Biochemist: The target is a four helix bundle protein from Bacteroidota: MEKIEFIKQFKNRTKKLSVDIILMYNTLKKTEATKVIGYQIIKSATSTAANYRASCISRSKKEFYSKISITVEEADETVFWLEILRDSELASRKIIDPLLKEAEEIVKVVSKARKNTSFD

The starting binder is an antibody Fv: VH: EVQLVQSGAEVKKPGESLKISCKGSGYTFTDYDIGWVRQMPGKGLEWMGDIYIGYNIKTYSEKFKVQVTISADKSISTAYLQWSSLKASDTAMYYCARTKLGRFIDQVIIMDYWGQGTLVTVSS VL: DIVMTQTPLSLSVTPGQPASISCRSSQSVVDNLGNTNLHWYLQKPGQSPQLLIYKVSNRFSGVPDRFSGSGSGTDFTLKISRVEAEDVGVYYCSQSDIDSATFGQGTKVEIK

Predicted starting complex, target first:
Amino acid sequence: MEKIEFIKQFKNRTKKLSVDIILMYNTLKKTEATKVIGYQIIKSATSTAANYRASCISRSKKEFYSKISITVEEADETVFWLEILRDSELASRKIIDPLLKEAEEIVKVVSKARKNTSFD
Amino acid sequence: EVQLVQSGAEVKKPGESLKISCKGSGYTFTDYDIGWVRQMPGKGLEWMGDIYIGYNIKTYSEKFKVQVTISADKSISTAYLQWSSLKASDTAMYYCARTKLGRFIDQVIIMDYWGQGTLVTVSS
Amino acid sequence: DIVMTQTPLSLSVTPGQPASISCRSSQSVVDNLGNTNLHWYLQKPGQSPQLLIYKVSNRFSGVPDRFSGSGSGTDFTLKISRVEAEDVGVYYCSQSDIDSATFGQGTKVEIK
């Protein structure tokens, strides 16, 4: 797959995860716990998508590394909040497990992109 | 055409194991849940549990949680219901059913297509 | 646990006449998205159950328009405008969420 095509598809993939997480939040019973977790996970998922897009328009390897590093951190945080929802049983595993699998795959991809930009 | 074809009737003794099957066709098997419903002789319908095939997520009614195991083999589009040790009280008709939109977000259990049923008779 | 109560449990109908079956839930069956998750199934004699109506009033594919569902809150009704011989069987209401379903005890409909 060409690099340009991959970048376009991966931008859409991170955006889709963000939208799916917002839709998932709408299905949850609203309690103090789910509101706190919802705020955090929506923030981290949308930040993953936004920072990936920013990395794609970076002007240097250093700038790319900085943006992709934020992307890695936010993607991993999204994994964490999905695990919290699963383990607390605040959301159905039928909803969470597909999201968790996708978030983990996103972490793997952006981690590899960061690793491939190391300065040696 | 969506079809669910179940394994044939079984006559068993208490204490024996059993695994019955439900083969789906005419749709993308991994996109849907397969649920299991018990109907005791002369009685109504009881939802036992289901499996989300694509992610191997098994959900059980509390009543049946320790009595049966639900599984699937997606390579042959087949779901299973099994007992490790049958009781006479397990005598019933067992249906499999597909859940409408058996996927992610905004779905609930709506059983749109049903298998023909598997009669299980457990007697000493 | 949500209890689904059907009335009547048995119903004898003259062919061509209307029939009405009530279903009451012990608590709301409205989900967090505002969907009312109340469904109707028919089990004809010697057959598997079949879906008739989902989410209160939506007829499943192939279901004749003489079947209609209505209701809100905890009270729901299935109506058959003109009962035909092929409509005999046991009618079940059901409530569900993503991880569970329960059925009413059933209403047996027969022709007199």

Where do they meet?

Structural biologist: At two mostly helical stretches of the target, Lys16 to Lys29 and Ser92 to Lys101. Numbering is sequential along each chain; binder residues carry VH or VL, and unprefixed residues are the target's. All structures and binding effects here are computed, not measured in a laboratory.

VH Asp33 and VH Asp50 form salt bridges with Lys94, while VH Tyr52, VH Tyr55 and VH Ile57 lie along its helix. In CDR-H3, VH Phe104 meets Asp20, Ile95 and Leu99, and VH Ile105 meets Leu23. CDR-L1 sits at Asn26 and Thr27, and CDR-L3 at Ser92, Lys94 and Ile95.

Biochemist: Does the variant with valine in place of VH Ile57 and phenylalanine in place of VH Ile105 improve predicted binding?

Structural biologist: Yes, and it becomes the running best. VH Val57 keeps the contacts with Arg93, Lys94 and Asp97. VH Phe105 reaches beyond Leu23 to Asp20, Ile95 and Leu99, while VH Phe104 gives up Asp20. The new ring plausibly covers the largely hydrophobic patch between the helices better, though neither mutation is tested alone.

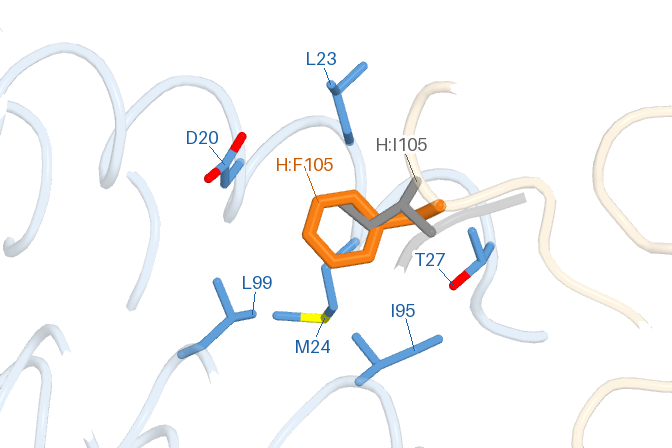
Phenylalanine in place of VH Ile105 near target Leu23, Ile95 and Leu99, with the old side chain gray, the new one orange and target residues blue. These views use one predicted model apiece and draw its polar contacts as dashes; the text goes by what most predictions agree on, which may be fewer bonds.

Biochemist: How would you classify proline in place of VH Phe104 with valine in place of VL Ile98: enhancing, neutral or detrimental?

Structural biologist: Detrimental to predicted affinity. VH Phe104 rests against Leu23, which the proline only grazes. VL Val98 keeps its packing and backbone hydrogen bond with Lys94 but loses Ser92 and Ile95. In this setting, the smaller side chains seem to leave surface uncovered.

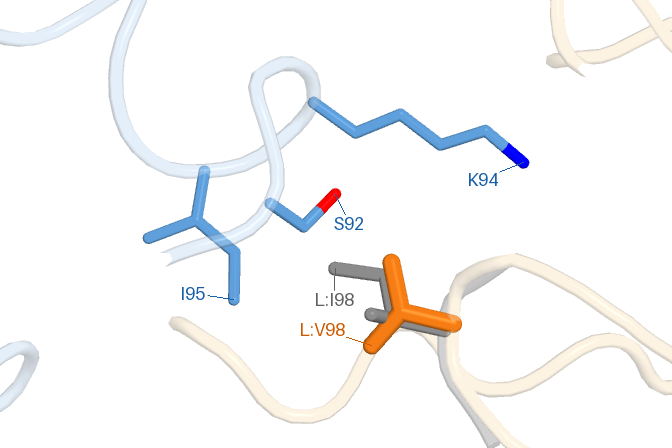
Valine in place of VL Ile98, with target Ser92, Lys94 and Ile95.

Biochemist: Your verdict on aspartate in place of VH Tyr52, tyrosine in place of VH Phe104 and serine in place of VL Asn32?

Structural biologist: Strongly detrimental, by prediction. In the running best, VH Tyr52 contacts Lys94 and Pro98, VH Phe104 contacts Leu23, and VL Asn32 lies against Thr27 and Leu28, hydrogen bonding to the Thr27 backbone. The variant cannot be placed reliably, so no new contacts explain the drop.

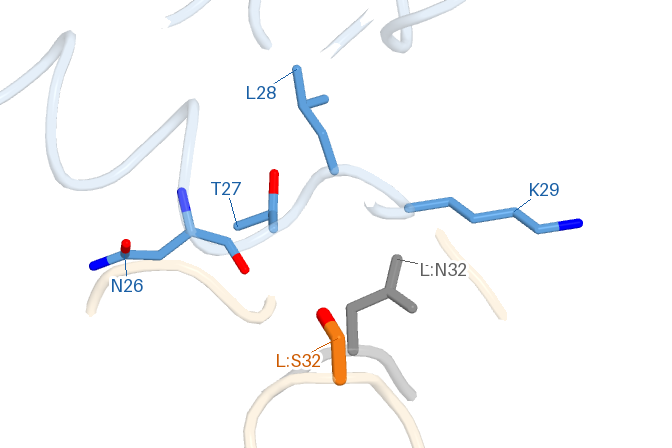
Serine in place of VL Asn32, overlaid on the earlier design's pose beside target Asn26 to Lys29.

Biochemist: True or false: serine in place of VL Asn32 with isoleucine in place of VL Leu33 would outperform the running best.

Structural biologist: False, it is expected to underperform. VL Ser32 retains the hydrogen bond but no longer packs against Thr27 and Leu28. VL Ile33 touches Asn26 and Thr27, as the leucine does. The lost packing is a plausible cause, although the isoleucine could contribute.

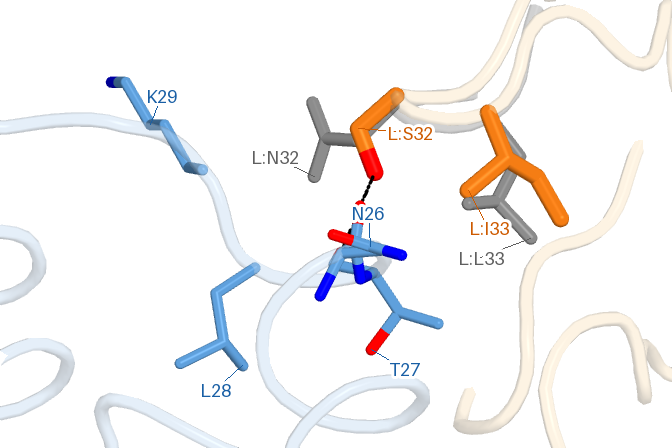
Serine in place of VL Asn32 and isoleucine in place of VL Leu33, with target Asn26 to Lys29.

Biochemist: Is binding improved by glutamate in place of VH Tyr52 and valines in place of VH Tyr55 and VH Phe104?

Structural biologist: No, a large predicted regression. The mutations remove the rings covering Lys94, Asp97, Pro98, Lys101 and Leu23. That may cost too much packing, but the variant's position is too uncertain to say which loss matters.

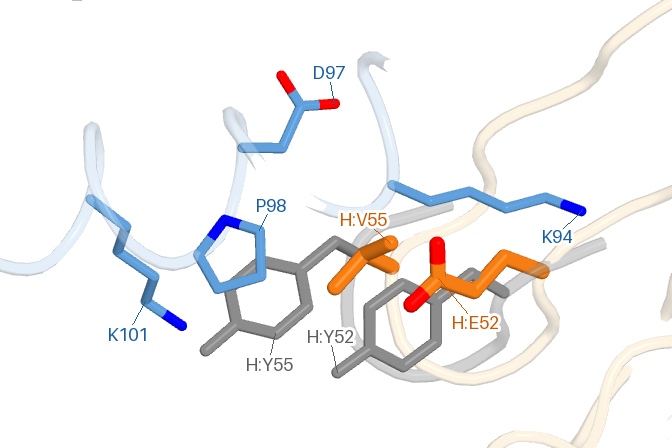
Valine in place of VH Tyr55 and glutamate in place of VH Tyr52, with target Lys94, Asp97, Pro98 and Lys101.

Biochemist: Classify methionine in place of VH Asp33 with isoleucine in place of VH Tyr55.

Structural biologist: Strongly detrimental to computed affinity. The variant gives up a salt bridge to Lys94 and the ring spanning Asp97, Pro98 and Lys101. No trustworthy arrangement emerges, so what the replacements do is unknown.

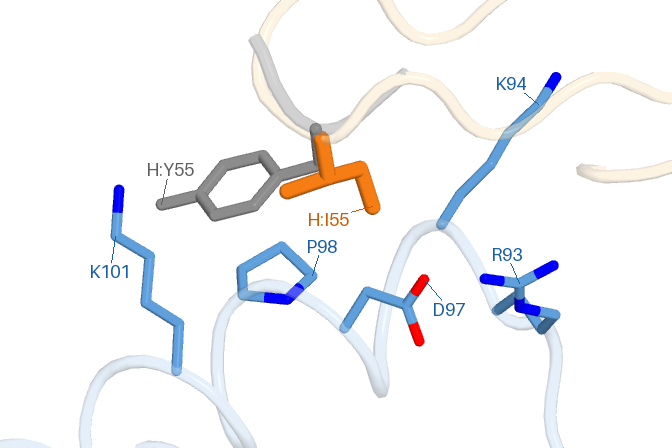
Isoleucine in place of VH Tyr55, overlaid on the earlier design's pose near target Asp97, Pro98 and Lys101.

Biochemist: Verdict on aspartate in place of VH Tyr55 and arginine in place of VH Phe105?

Structural biologist: Predicted to be very detrimental. VH Asp55 keeps only Pro98, and VH Arg105 trades the phenylalanine's patch for no stable contact. VH Tyr52 also loses Lys94. New contacts from VH Phe104 to Asp20 and Met24, and from VH Gln107 to Thr27, do not compensate. Charged groups are costly to bury, which probably makes them poor substitutes for these rings.

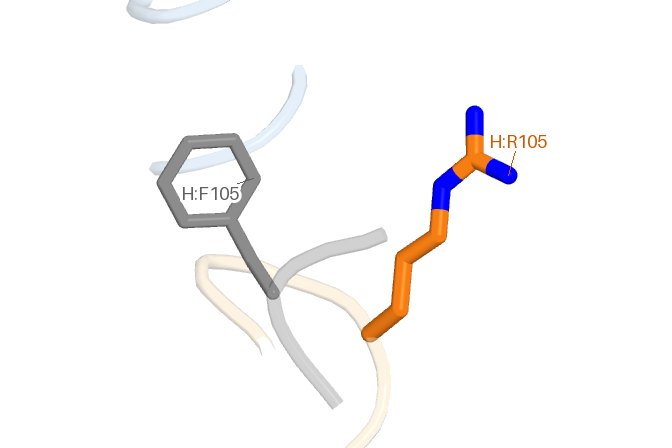
Arginine in place of VH Phe105, with the old binder overlaid on the new pose and no target residue close enough to draw.

Biochemist: True or false: tryptophan in place of VH Tyr55, tyrosine in place of VH Phe105 and arginine in place of VL Asp99 would beat the running best.

Structural biologist: False, the prediction puts it far behind. Both packing rings grow, and the aspartate that hydrogen bonds to Ser92 becomes a positive residue near Lys94. Crowding or repulsion is conceivable, but there is no dependable model of the complex to check.

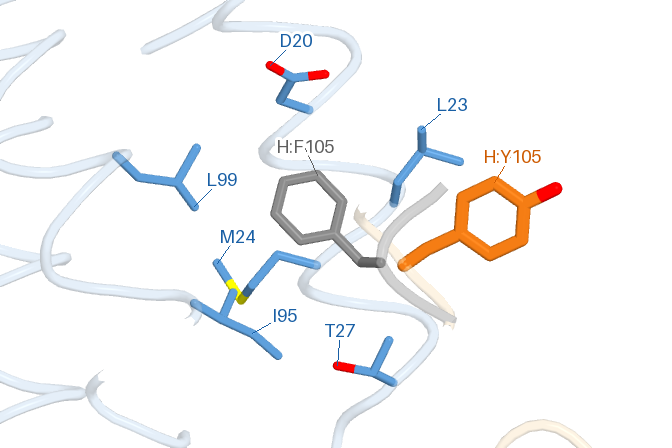
Tyrosine in place of VH Phe105, overlaid on the earlier design's pose near target Asp20, Leu23, Ile95 and Leu99.

Biochemist: Is isoleucine in place of VH Phe105 with leucine in place of VL Val29 an improvement?

Structural biologist: No, a predicted regression. VH Ile105 touches Leu23 and Met24 but misses Asp20, Ile95 and Leu99. Neither residue at VL 29 holds a target contact, and VL Asn32 gains a hydrogen bond to the Leu28 backbone, so the missing ring is the likelier cause.

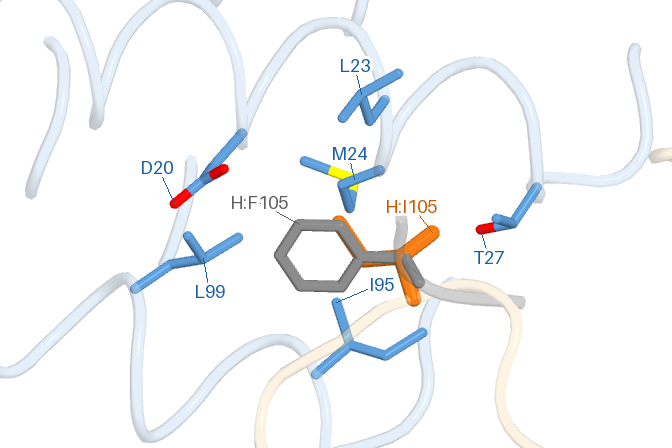
Isoleucine in place of VH Phe105, with target Asp20, Leu23, Met24, Ile95 and Leu99.

Biochemist: Phenylalanine in place of VH Tyr55 with lysine in place of VL Leu33: enhancing, neutral or detrimental?

Structural biologist: Severely detrimental, as modelled. VH Phe55 keeps Pro98 and Lys101 but loses Asp97, and VL Lys33 only brushes Asn26 and Thr27, where the leucine packs. VL Asn32 again gains the bond to Leu28. The tyrosine hydroxyl, the leucine's nonpolar surface or both may matter.

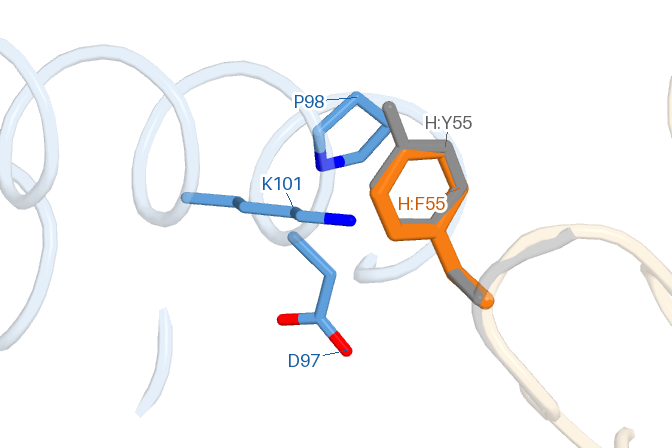
Phenylalanine in place of VH Tyr55, with target Asp97, Pro98 and Lys101.

Biochemist: Verdict on proline in place of VH Phe104, asparagine in place of VH Phe105 and valine in place of VL Ile98?

Structural biologist: Beneficial in the prediction, making this the running best. VH Pro104 covers Asp20, Leu23, Met24 and Leu99, where the phenylalanine reaches only Leu23. VH Asn105 retreats to Leu23, and VL Val98 keeps the isoleucine's contacts. VH Arg103 now lies against Leu23 and forms a salt bridge with Asp20, though it approaches the like charge of Lys16.

The same proline and valine fare worse alongside VH Phe105, so the asparagine makes the difference in this background. Perhaps removing that ring lets the proline-stiffened loop settle against the helix.

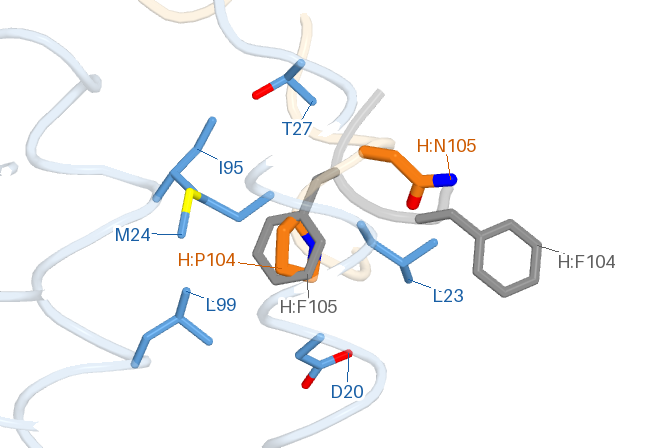
Asparagine in place of VH Phe105 and proline in place of VH Phe104, with target Asp20, Leu23, Met24 and Leu99.

Biochemist: True or false: valine in place of VH Asp33 with methionine in place of VH Gln107 would outperform the running best.

Structural biologist: True, by prediction, and both mutations carry forward. VH Gln107 hardly reaches Lys94 and Ile95, whereas the methionine packs against Ile95, a suitable nonpolar partner. VH Val33 has no lasting contact, so that salt bridge goes, but Lys94 gains one with VL Asp99 and packing from VH Leu101. VH Tyr55 also regains Asp97. These gains appear to outweigh the loss, with credit belonging to the pair.

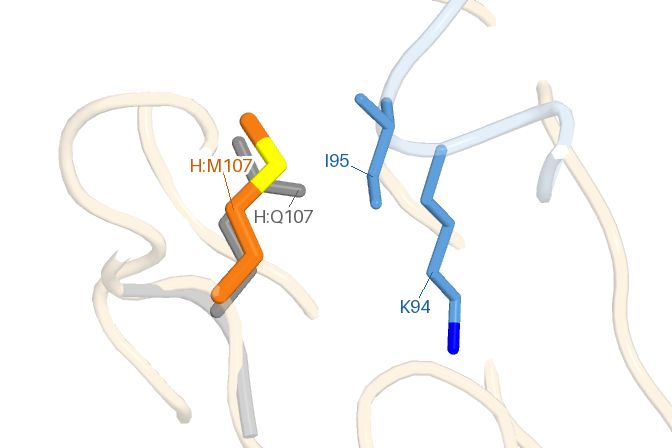
Methionine in place of VH Gln107, with target Lys94 and Ile95.

Biochemist: Does tyrosine in place of VH Pro104 with phenylalanine in place of VH Met107 improve binding?

Structural biologist: No, a large computed regression. VH Tyr104 holds Leu23 but loses Asp20 and Met24, and VH Phe107 merely skims Lys94 and Ile95. VH Arg103 loses its salt bridge and VH Leu101 leaves Lys94. Despite some new packing elsewhere, the rings seem to unseat CDR-H3.

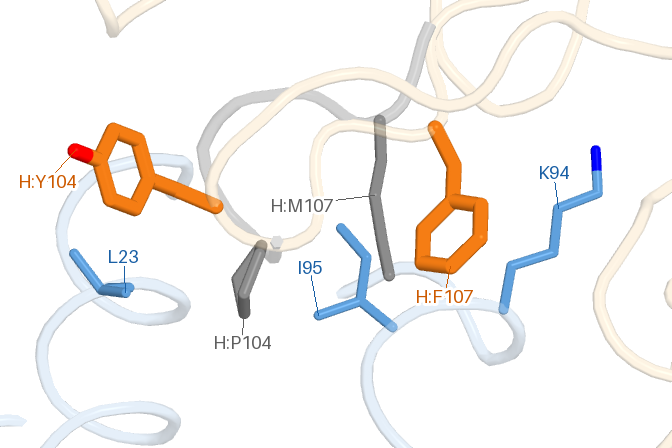
Tyrosine in place of VH Pro104 and phenylalanine in place of VH Met107, with the old binder overlaid on the new pose near target Leu23, Lys94 and Ile95.

Biochemist: Classify proline in place of VH Tyr52, threonine in place of VH Asn105 and proline in place of VL Val98.

Structural biologist: Detrimental to predicted affinity. VH Pro52 keeps Lys94 but loses Pro98, while VH Thr105 still meets Leu23. VL Pro98 retains the backbone hydrogen bond, but its packing shifts from Lys94 and Ile95 to Ser92. VH Val57 and VH Leu101 also leave Lys94, and new contacts there from VH Val33 and VH Met107 apparently fall short.

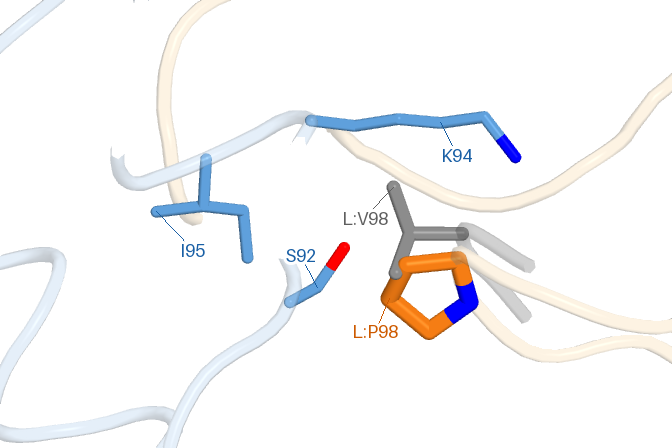
Proline in place of VL Val98, with target Ser92, Lys94 and Ile95.

Biochemist: Verdict on tyrosine in place of VH Met107, glutamine in place of VH Ile109 and tyrosine in place of VL Asn32?

Structural biologist: Detrimental, as computed. VH Tyr107 touches Lys94 as well as Ile95, and VH 109 remains marginal at Lys94. VL Tyr32 spreads from Thr27 to Leu28 and Lys29 but loses the hydrogen bond to the Thr27 backbone. VH Thr59 gains a bond to Lys94. The lost bond may matter, but with so much gained, the contacts do not clearly explain the result.

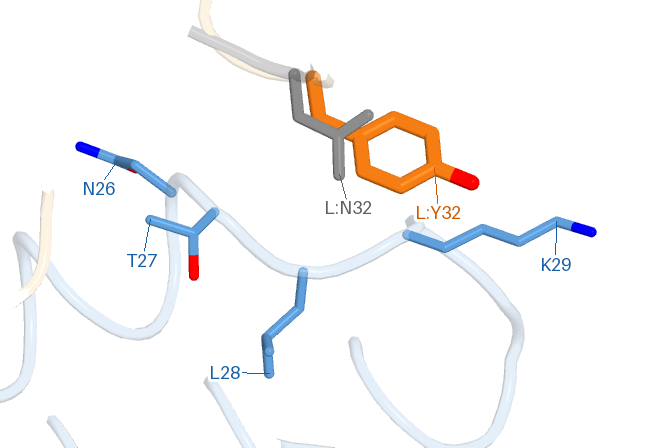
Tyrosine in place of VL Asn32, with target Asn26 to Lys29.

Biochemist: Which design is best overall?

Structural biologist: The one carrying VH Val33, VH Val57, VH Pro104, VH Asn105, VH Met107 and VL Val98. It has a confidently modelled interface and is predicted to bind far better than the start: VH: EVQLVQSGAEVKKPGESLKISCKGSGYTFTDYVIGWVRQMPGKGLEWMGDIYIGYNVKTYSEKFKVQVTISADKSISTAYLQWSSLKASDTAMYYCARTKLGRPNDMVIIMDYWGQGTLVTVSS VL: DIVMTQTPLSLSVTPGQPASISCRSSQSVVDNLGNTNLHWYLQKPGQSPQLLIYKVSNRFSGVPDRFSGSGSGTDFTLKISRVEAEDVGVYYCSQSDVDSATFGQGTKVEIK

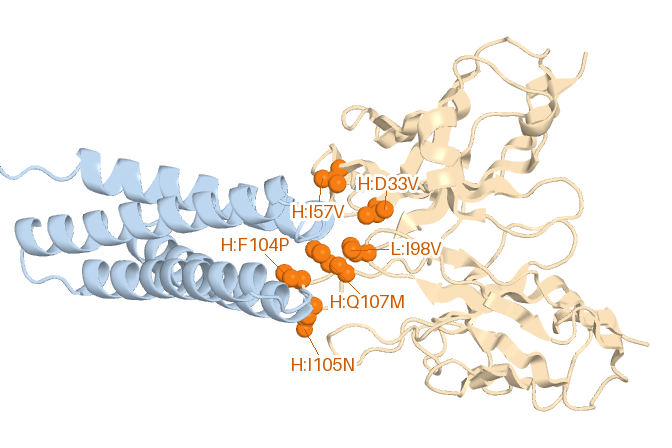
The whole final complex, with the target pale blue, the binder pale orange and side chains that differ from the start as orange spheres.

Biochemist: What does this target want from a binder?

Structural biologist: The predictions favor enclosing Lys94 with carboxylates, here VH Asp50 and VL Asp99, and with packing from VH Tyr52, VH Val57, VH Leu101 and VL Val98, whose backbone also hydrogen bonds to it. They favor tyrosine at VH 55 across Asp97, Pro98 and Lys101, and flexible, nonpolar methionine at VH 107 against Ile95.

On the other helix, they favor compact VH Pro104 and VH Asn105 together over Leu23, with VH Arg103 pairing with Asp20. At Thr27, they favor VL Asn32, which both hydrogen bonds and packs, beside nonpolar VL Leu33.

They argue against replacing VH Tyr52, VH Tyr55 or VL Asn32, putting positive charge at VH 105, VL 33 or VL 99, and adding rings at VH 104 and VH 107 in the final loop. Each warning comes from combined mutations, and a substitution that is part of a loss in one background can be part of a gain once its neighbor changes.